The target is a phage protein from Gualtarvirus, possibly a single domain of it: MYAYAVVYKDKDGYVEYVKNPDTDSYMLYDNNQTAQKAVSFIKEYYKNLLKPKVITKRRFFKKEIIYERIPDVLRNQYKNILNTITVKKVSIL

The starting antibody Fv, with VH and VL each numbered sequentially, is: VH: EVQLVESGGGLVQPKGSLKLSCAASGFDFIFDAMNWVRQAPGKGLEWVARISYPVNSYATYYADSVKDRFTISRDDSQSMLYLQMNNLKTEDTAMYYCVRRDTLLGIKNRRKYLDYWGQGTLVTVSA VL: DIQMTQSTSSLSASLGDRVTISCRASQDVSNYLNWYQQKPDGTVKVLIYYAKNLQSGVPSRFSGSGSGTDYSLTISNLEQEDIATYFCQQSKKVPDTFGGGTKLEIK

Folding the sequences together gives this model.
């Protein structure tokens, strides 16, 4: 019996299996299409996290837009997940 | 700016029904699990329910005290959270808070907490 | 279910004091322990997550400590705005249970 898992590679290149943050159960799907939709959703989530946050500050009686950037450690982690997240067919016997 | 605004509270008799709403703004609602937390007058906080996001098939979780009587739901196109409350009891009298859960999708993480809370809507169940 | 106990329900202190609020879990929560502040007007915000991580925008006079089943919130240099009820909460296992709360008042 096979399932489709969502996986990514950690910083050392090892495969990590994604878990549901609500239940700590592995994200396993009956078919590839559903698993691919999950990967796409998570990709969009991490793309959104990597966008600079727009912060409006008043400066010299003018509004200026300043972009907040996330710490390099988190940025690299999010980029790695975005670049490596994929579907893996697994045996569940 | 994250905002959560509850509505629909009121006075209702035991065994009655009431539907609470929460309008969310200032964030991309579809990516967050949403919760209801309640506080009875003079009492502490009690988690009531959670609804997850599309990638988890909108999985729902309930406290035992409300299971089979309450139904949590969401409308991602309108950024709305709902709580349908049926067969209400006097012990359901509380301020009901709409609450966002912060966590990271796809990785093991230490961010599992309720980061934004609404002002609450009062439900009074009284004969 | 994991029960959360805050043994002190009410605490009086003076401005400038250091206060410590305790929280005990009925089983190991592996640092999935959060602290919330509820102001007298009912507004709630998170102060500390994962036992000791300070939420963005929270003053550094707030700190969290502990592990396993025993956790604490410390407020150094108490200020008037710190008058509130403080709740611990575990987030390791559903249901996400809260402690009973500790109301902080000024002498």
């Amino acid at each position: 019996m096979y399932a489709y898992a969502v996986v990514y590679k950690d910083k050392d290149g090892y495969v990590e299996y994604v878990k549901n943050p609500d239940t700590d159960s592995y994200m396993l799907y009956d078919n590839n299409q559903t698993a691919q939709k999950a990967v796409s959703f998570i990709k969009e989530y991490y793309k959104n996290l990597l966008k600079p946050k727009v912060i409006t500050k008043r400066r010299f009686f003018k509004k200026e837009i300043i972009y907040e950037r996330i710490p390099d450690v988190l940025r690299n982690q999010y980029k790695n997940i975005l670049n490596t997240i994929t579907v893996k067919k697994v045996s569940i016997l | 700016e994250v905002q959560l605004v509850e509505s629909g509270g009121g006075l209702v008799q035991p065994k009655g029904s009431l539907k609470l709403s929460c309008a969310a703004s200032g964030f991309d609602f579809i990516f967050d699990a949403m919760n209801w937390v309640r506080q009875a007058p003079g009492k502490g906080l009690e988690w009531v329910a959670r609804i997850s996001y599309p990638v988890n098939s909108y999985a729902t979780y309930y406290a035992d005290s409300v299971k089979d009587r309450f139904t949590i739901s969401r409308d991602d196109s309108q950024s709305m959270l709902y709580l349908q409350m049926n067969n209400l009891k006097t012990e359901d009298t509380a301020m009901y808070y709409c609450v966002r859960r912060d966590t990271l999708l796809g990785i093991k993480n230490r961010r599992k907490y309720l980061d934004y809370w609404g002002q609450g809507t009062l439900v009074t169940v009284s004969a | 279910d994991i029960q959360m106990t805050q043994s002190t329900s009410s605490l009086s202190a003076s401005l400038g004091d250091r206060v410590t609020i305790s929280c005990r879990a009925s089983q190991d929560v592996s640092n999935y322990l959060n602290w919330y502040q509820q102001k007298p007007d009912g507004t709630v915000k998170v102060l500390i997550y994962y036992a000791k991580n300070l939420q963005s925008g929270v003053p550094s006079r707030f700190s969290g400590s502990g592990s396993g089943t025993d956790y604490s919130l410390t407020i150094s240099n108490l200020e008037q705005e710190d008058i509130a009820t403080y709740f611990c909460q575990q987030s390791k296992k559903v249901p996400d249970t809260f402690g009973g709360g500790t109301k902080l008042e000024i002498k």

All structures and outcomes here are computed predictions, untested by experiment.

The first variant changes VH Ile107 to Leu in CDR-H3, and predicted affinity is essentially unchanged. Leucine rests against target Tyr8 and Ile81 just as isoleucine does, so in this setting the two isomers appear interchangeable. The starting design remains the baseline.

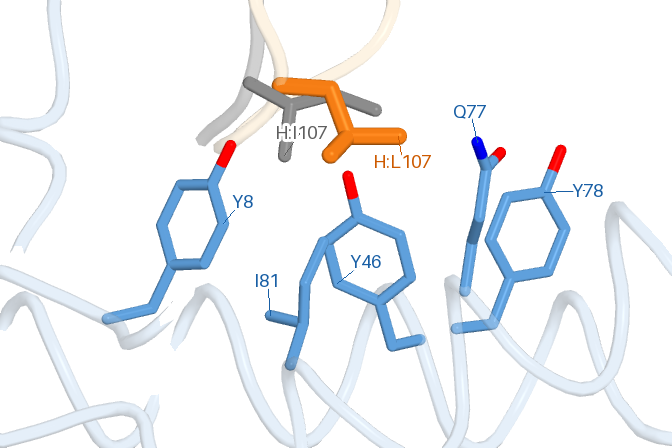
VH Ile107 to Leu, with the old side chain in gray, the new one in orange, and target residues including Tyr8 and Ile81 in blue. Throughout, dashed lines are the polar contacts of just the one model drawn; only those that persist from model to model count as bonds in the text.

In CDR-H2, VH Ser52 to His together with VH Tyr53 to Ile is neither favored nor disfavored by the calculation. Histidine preserves the serine's hydrogen bond to target Asp22, and isoleucine settles against target Phe41, which the tyrosine only grazes. Losses elsewhere may offset this, among them the hydrogen bond from VH Asn56 to target Asn20 and the salt bridge from VH Lys112 to target Asp24. Neither replacement is kept.

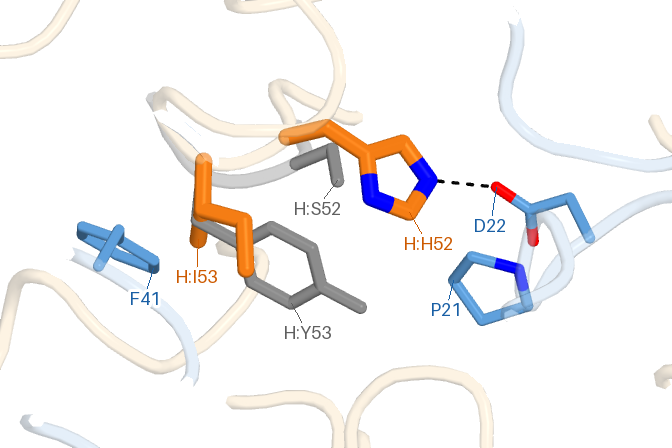
VH Ser52 to His and Tyr53 to Ile, beside target Pro21, Asp22 and Phe41.

Changing VH Ile107 to Gln leaves predicted affinity about level, and the baseline stands. The polar amide gives up the packing against target Ile81 and only brushes target Tyr8. This suggests that the hydrophobic contact contributes little as the loop sits in the starting design.

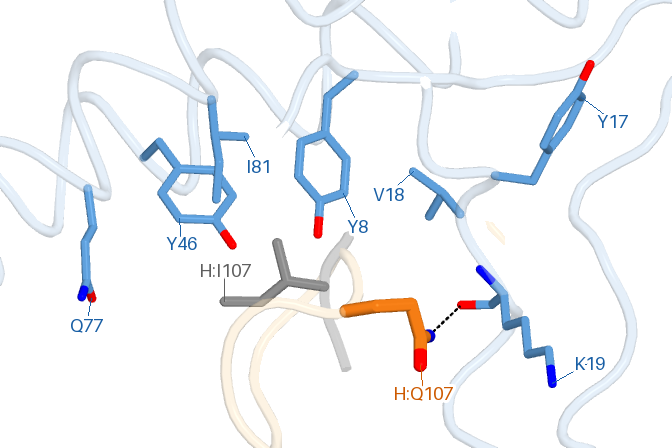
VH Ile107 to Gln, with target residues including Tyr8, Tyr46 and Ile81.

A variant combining VH Ile30 to Leu in CDR-H1 with VL Val94 to Phe in CDR-L3 is a poorer predicted binder and is dropped. In the baseline, the isoleucine lies against target Phe41 and the valine sits at the fringe of target Asp22. The variant cannot be placed reliably on the target, so its contacts offer no explanation, and either replacement could be responsible.

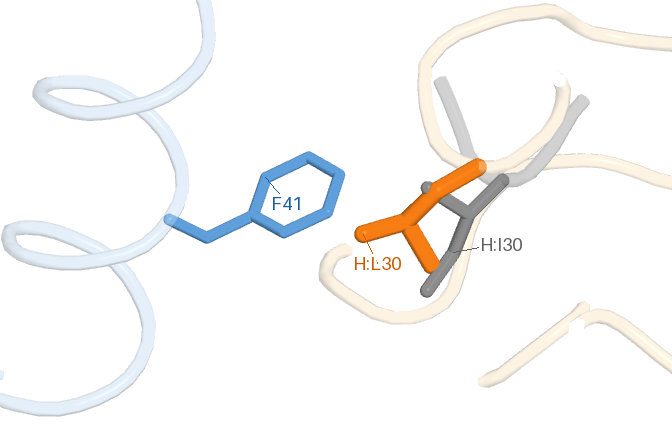
VH Ile30 to Leu, shown with target Phe41.

VH Pro54 to Tyr with VH Leu105 to Phe is on a par with the baseline by the score and is not adopted. Tyrosine takes over the proline's contact with target Phe41. Phenylalanine keeps the leucine's contacts with target Pro21, Phe41 and Tyr45 and extends to Met27 and Ile42. This hydrophobic site seems to have room for a ring, though packing is lost at VH Ile30, Tyr61 and Ile107.

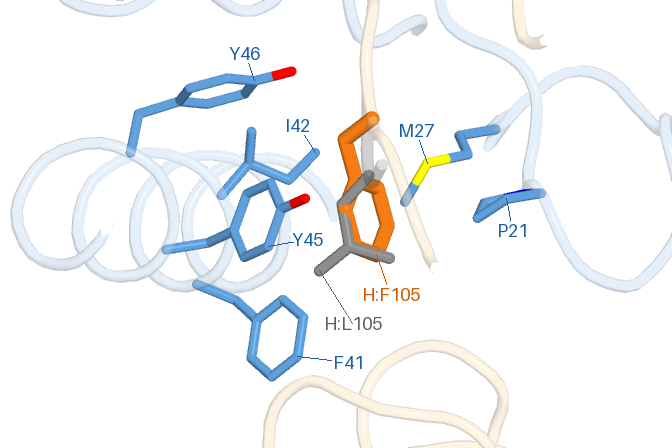
VH Leu105 to Phe among target Pro21, Met27, Phe41, Ile42, Tyr45 and Tyr46.

With VH Ser52 to Lys and VH Tyr53 to Phe, predicted affinity decreases sharply, and the pair is discarded. The original serine hydrogen-bonds to target Asp22, which also pairs with VH Arg50 and Arg101. A long, positive lysine might crowd this already cationic cluster, but the variant has no dependable binding geometry and the two replacements are not separated.

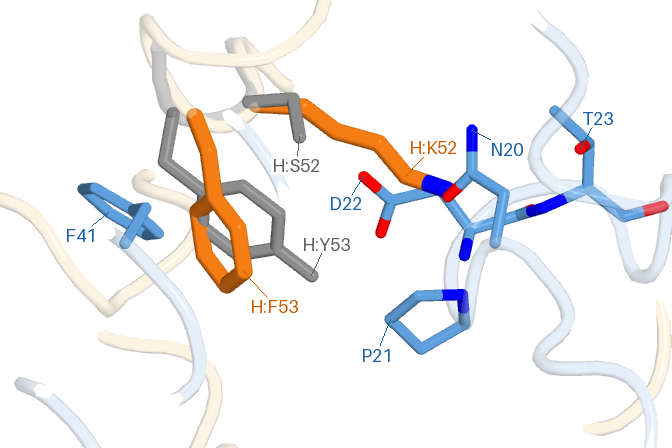
VH Ser52 to Lys and Tyr53 to Phe, overlaid on the baseline pose near target Pro21, Asp22 and Phe41.

VH Leu104 to Ile in CDR-H3 makes no appreciable difference to predicted affinity. The side chain trades packing on target Tyr78 for packing on target Tyr46, plausibly an even exchange of one aromatic partner for another. Leucine stays in the baseline.

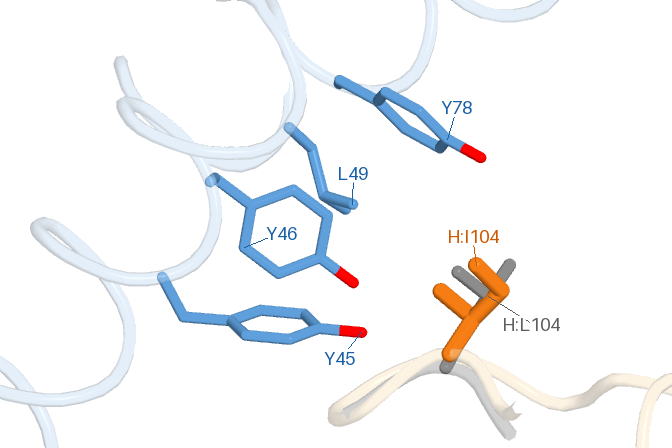
VH Leu104 to Ile, with target Tyr45, Tyr46, Leu49 and Tyr78.

Pairing VH Phe31 to Gln with VH Leu105 to Phe is predicted to destabilize the complex, so neither is retained. No trustworthy pose emerges. The baseline's VH Phe31 spreads across target Phe41, Glu44 and Tyr45, a surface that glutamine would probably cover less well. Since phenylalanine at VH 105 is tolerated in another pairing, suspicion falls on VH 31, without proof.

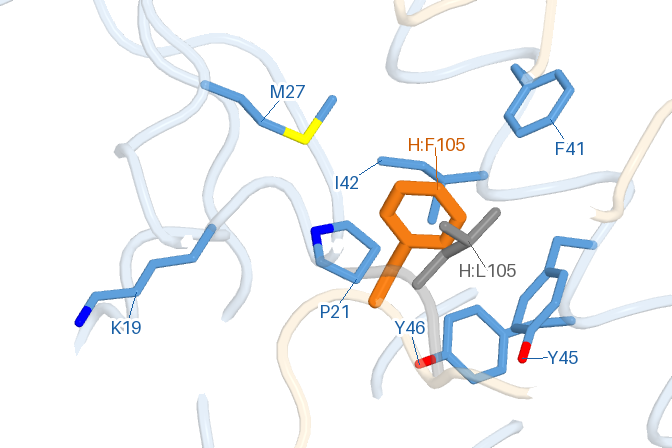
VH Leu105 to Phe, with target residues including Pro21, Phe41 and Tyr45.

On changing VH Asn56 to Leu in CDR-H2, predicted affinity increases. Asparagine hydrogen-bonds to target Asn20, whereas leucine packs against both Asn20 and Met27 of the target. Covering the nonpolar methionine plausibly yields more than a hydrogen bond for which water competes. The gain comes even though VH Ser52 loses its bond to target Asp22 and VH Lys112 its salt bridge to target Asp24. This variant becomes the baseline.

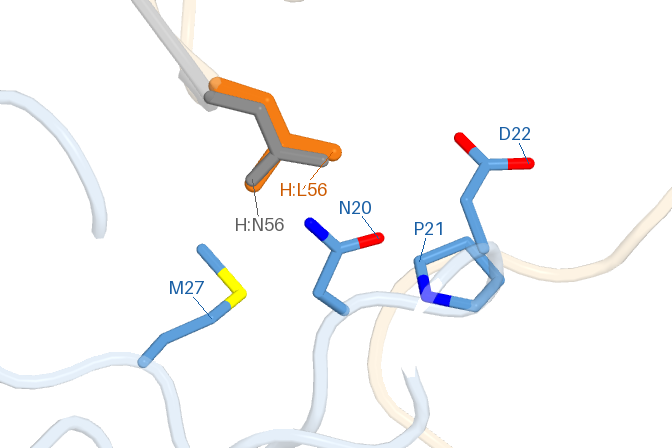
VH Asn56 to Leu, next to target Asn20, Pro21, Asp22 and Met27.

The calculation is indifferent to VH Thr103 to Ala, which is not carried forward. This residue hydrogen-bonds to target Tyr45 through its backbone, and alanine does the same. That probably explains why the threonine side chain is dispensable here.

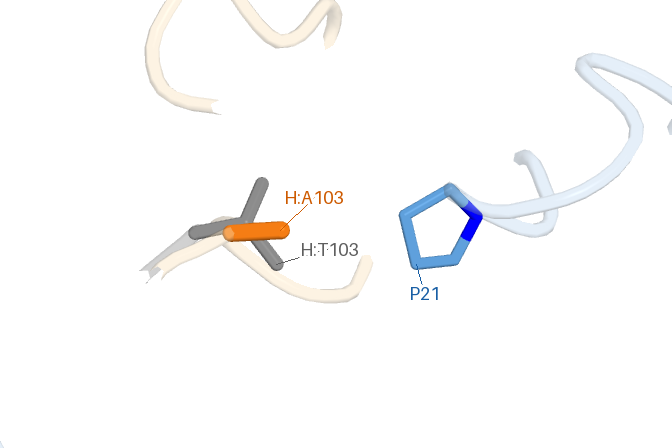
VH Thr103 to Ala, shown with target Pro21.

VH Phe31 to Asn combined with VH Gly106 to Ile is inferior by the score and is set aside. Asparagine still meets target Tyr45 but forfeits the ring's contacts with target Phe41, Glu44 and Asn48. Isoleucine adds packing against target Tyr8, Val18, Ile42 and Tyr46, where glycine makes little contact. The cost could come from the missing ring, from restricting a flexible glycine backbone, or from both.

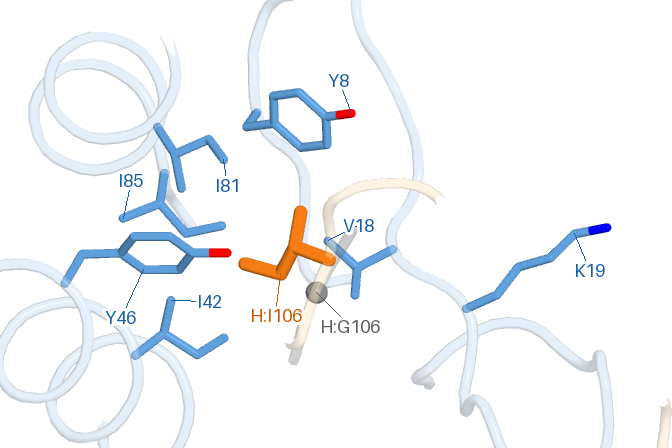
VH Gly106 to Ile, with target residues including Tyr8, Val18, Ile42 and Tyr46.

The single replacement VH Leu105 to Asn gives a poorer predicted binder, leaving the baseline as it is. Leucine nestles among target Pro21, Phe41, Ile42 and Tyr45. Asparagine retains packing only on target Tyr45 and forms a hydrogen bond to target Tyr78, while neighboring VH Leu104 shifts onto target Phe41 and Tyr45. The loop appears to rearrange instead of burying an amide in a nonpolar site.

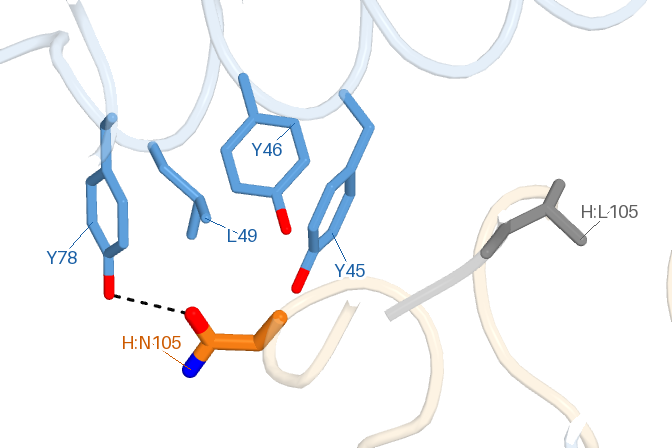
VH Leu105 to Asn, with the old binder overlaid on the new pose, near target Tyr45, Tyr46, Leu49 and Tyr78.

Predicted affinity holds roughly steady with VH Arg111 to Gly and VH Leu114 to Phe, and neither is kept. Glycine removes the arginine's hydrogen bond to target Tyr78, and VH 114 has no persistent contact with the target before or after. Either that bond is worth little, or small adjustments elsewhere make up for it.

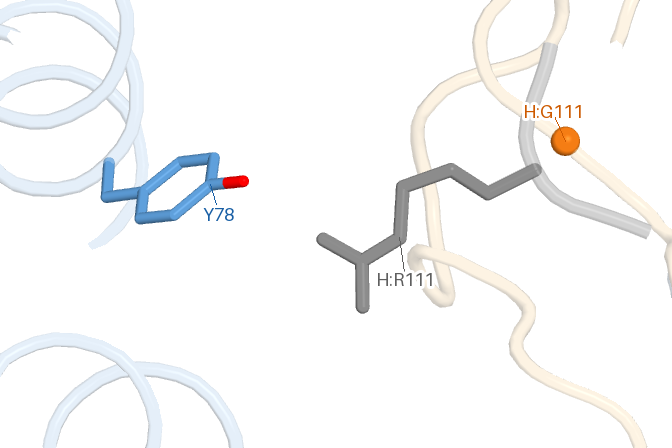
VH Arg111 to Gly, shown with target Tyr78.

VH Ile30 to Arg together with VH Leu104 to His is predicted to stabilize the complex greatly. Arginine maintains the packing on target Phe41 and adds a salt bridge to target Glu44, as suits a long aliphatic stem with a charged tip. It may also ease repulsion from VH Asp28, now close to that glutamate. Histidine preserves the contact with target Tyr78, and its polar ring both packs against and hydrogen-bonds to target Tyr45.

The rest of CDR-H3 adjusts too. VH Thr103 and Leu105 release their backbone bonds to target Tyr45, VH Gly106 gains a backbone-to-backbone hydrogen bond with target Lys19, and VH Ile107 reaches target Tyr46. The gain cannot be assigned to either replacement alone, and both join VH Leu56 in the new baseline.

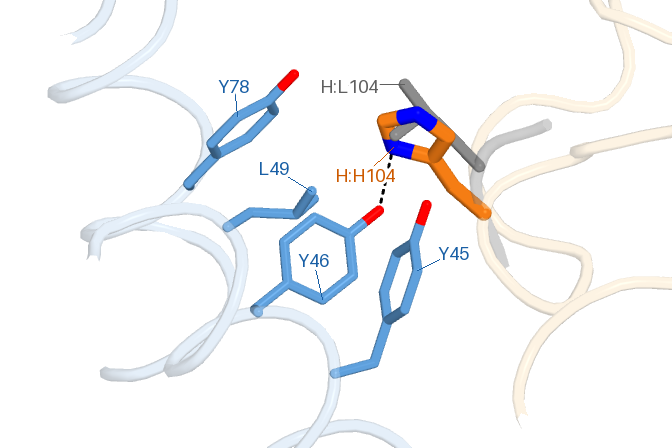
VH Leu104 to His among target Tyr45, Tyr46, Leu49 and Tyr78.

VH Ala33 to Ser with VH Ile107 to Leu is strongly disfavored by the calculation and is not retained. Serine merely skims target Asp22, from a position that had no stable contact. In this baseline, VH Ile107 packs against target Tyr8, Val18, Tyr46 and Ile81 and bonds to Tyr8 through its backbone. Leucine leaves target Tyr8 and Val18 for Tyr78, and the bond between VH Gly106 and target Lys19 disappears. The contacts point toward VH 107, although this pair cannot settle the matter.

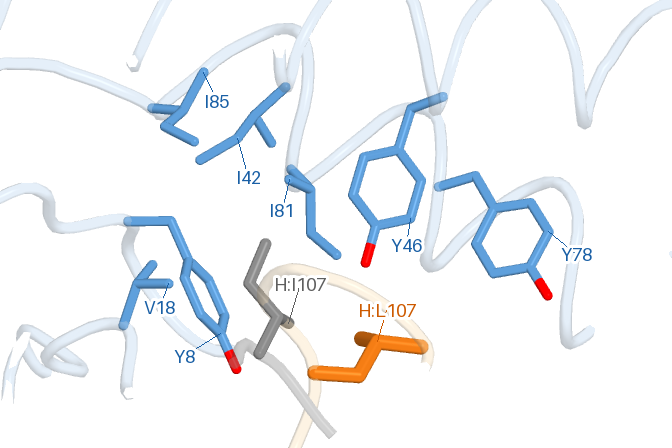
VH Ile107 to Leu, with target residues including Tyr8, Val18, Tyr46, Tyr78 and Ile81.

For VH Leu105 to Ile, predicted affinity decreases steeply, so leucine stays. Isoleucine holds on to target Ile42 and Tyr45 but loses Phe41, and VH Gly106 again parts from target Lys19. New hydrogen bonds along the loop do not compensate. Branching next to the backbone may be a poor fit for this loop conformation.

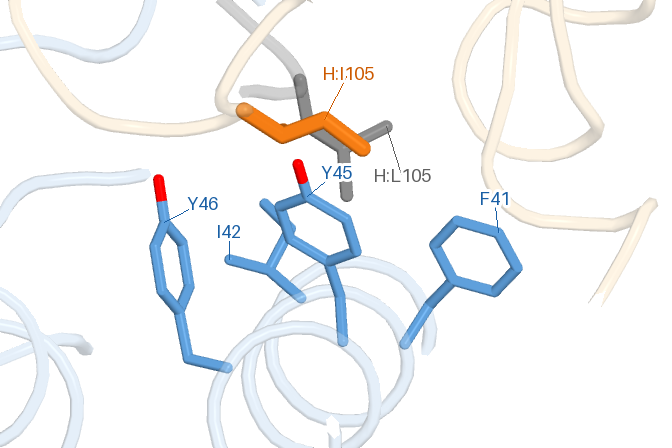
VH Leu105 to Ile, beside target Phe41, Ile42, Tyr45 and Tyr46.

Made alone on the current baseline, VH Ile107 to Leu yields a much poorer predicted binder and is rejected. Leucine touches target Tyr8, Tyr46, Tyr78 and Ile81, but the Val18 contact and the backbone bond to Tyr8 are gone, as is the bond from VH Gly106 to target Lys19. A large loss therefore needs no change at VH 33. The same replacement is neutral in the starting design, which suggests that side-chain shape here matters once the loop backbone is closely engaged with the target.

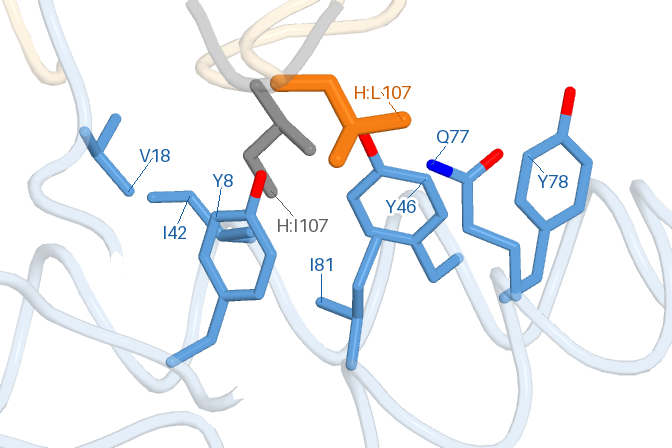
VH Ile107 to Leu, near target residues including Tyr8, Val18, Tyr46, Gln77 and Ile81.

VH Thr103 to Ala plus VH Leu105 to Ile is far inferior by the score, and the baseline is unchanged. Alanine largely withdraws from target Pro21. Isoleucine this time keeps all the leucine's packing partners, including target Phe41, yet the bond from VH Gly106 to target Lys19 is lost once more. Isoleucine alone is enough for a large decrease, and a disturbed loop backbone fits both variants better than the loss of a single side-chain contact does.

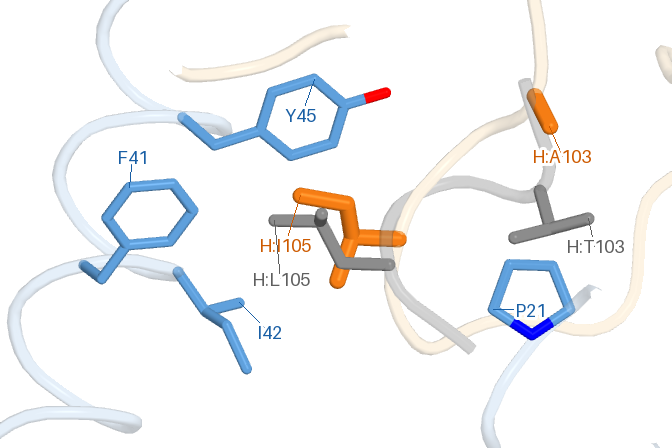
VH Leu105 to Ile and Thr103 to Ala, with target Pro21, Phe41, Ile42 and Tyr45.

The best design overall carries VH Ile30 to Arg, VH Asn56 to Leu and VH Leu104 to His, with VL unchanged. It is a far better predicted binder than the starting design, and its interface is modelled with confidence.

Its sequence is: VH: EVQLVESGGGLVQPKGSLKLSCAASGFDFRFDAMNWVRQAPGKGLEWVARISYPVLSYATYYADSVKDRFTISRDDSQSMLYLQMNNLKTEDTAMYYCVRRDTHLGIKNRRKYLDYWGQGTLVTVSA VL: DIQMTQSTSSLSASLGDRVTISCRASQDVSNYLNWYQQKPDGTVKVLIYYAKNLQSGVPSRFSGSGSGTDYSLTISNLEQEDIATYFCQQSKKVPDTFGGGTKLEIK

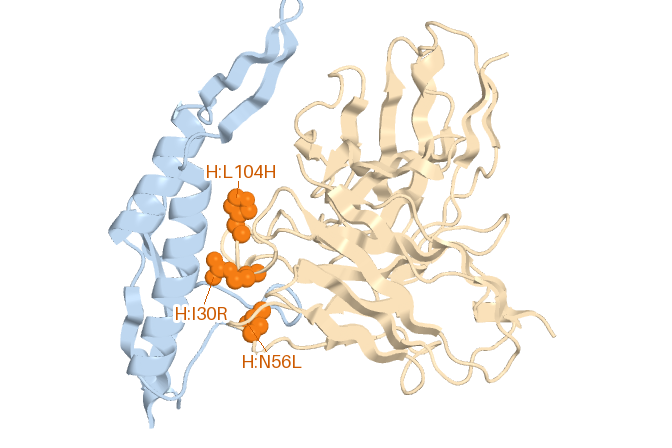
The whole final complex, with the target in pale blue, the binder in pale orange and the side chains that differ from the start as orange spheres.

The predictions favor a binder that covers the target's hydrophobic surface around Phe41, Ile42 and Tyr45 and meets the polar groups at its edges. VH carries this interface. Leucine suits VH 105, where phenylalanine is tolerated in one pairing, and the aromatic ring at VH 31 appears worth keeping. At VH 56, nonpolar leucine is preferred to asparagine beside target Met27. Arginine at VH 30 and histidine at VH 104 are favored as a pair, each retaining packing while adding a polar bond, to target Glu44 and Tyr45 respectively. VH Arg50 and Arg101 supply positive charge to target Asp22, though neither is varied.

In the best design, the calculation also favors keeping VH Leu105, Gly106 and Ile107 intact: every later variant that alters this stretch loses the backbone bond to target Lys19 along with much predicted affinity. The changes to avoid are asparagine or isoleucine at VH 105, leucine at VH 107 once the loop is seated this way, and, on the weaker evidence of paired replacements, an amide at VH 31 or lysine at VH 52.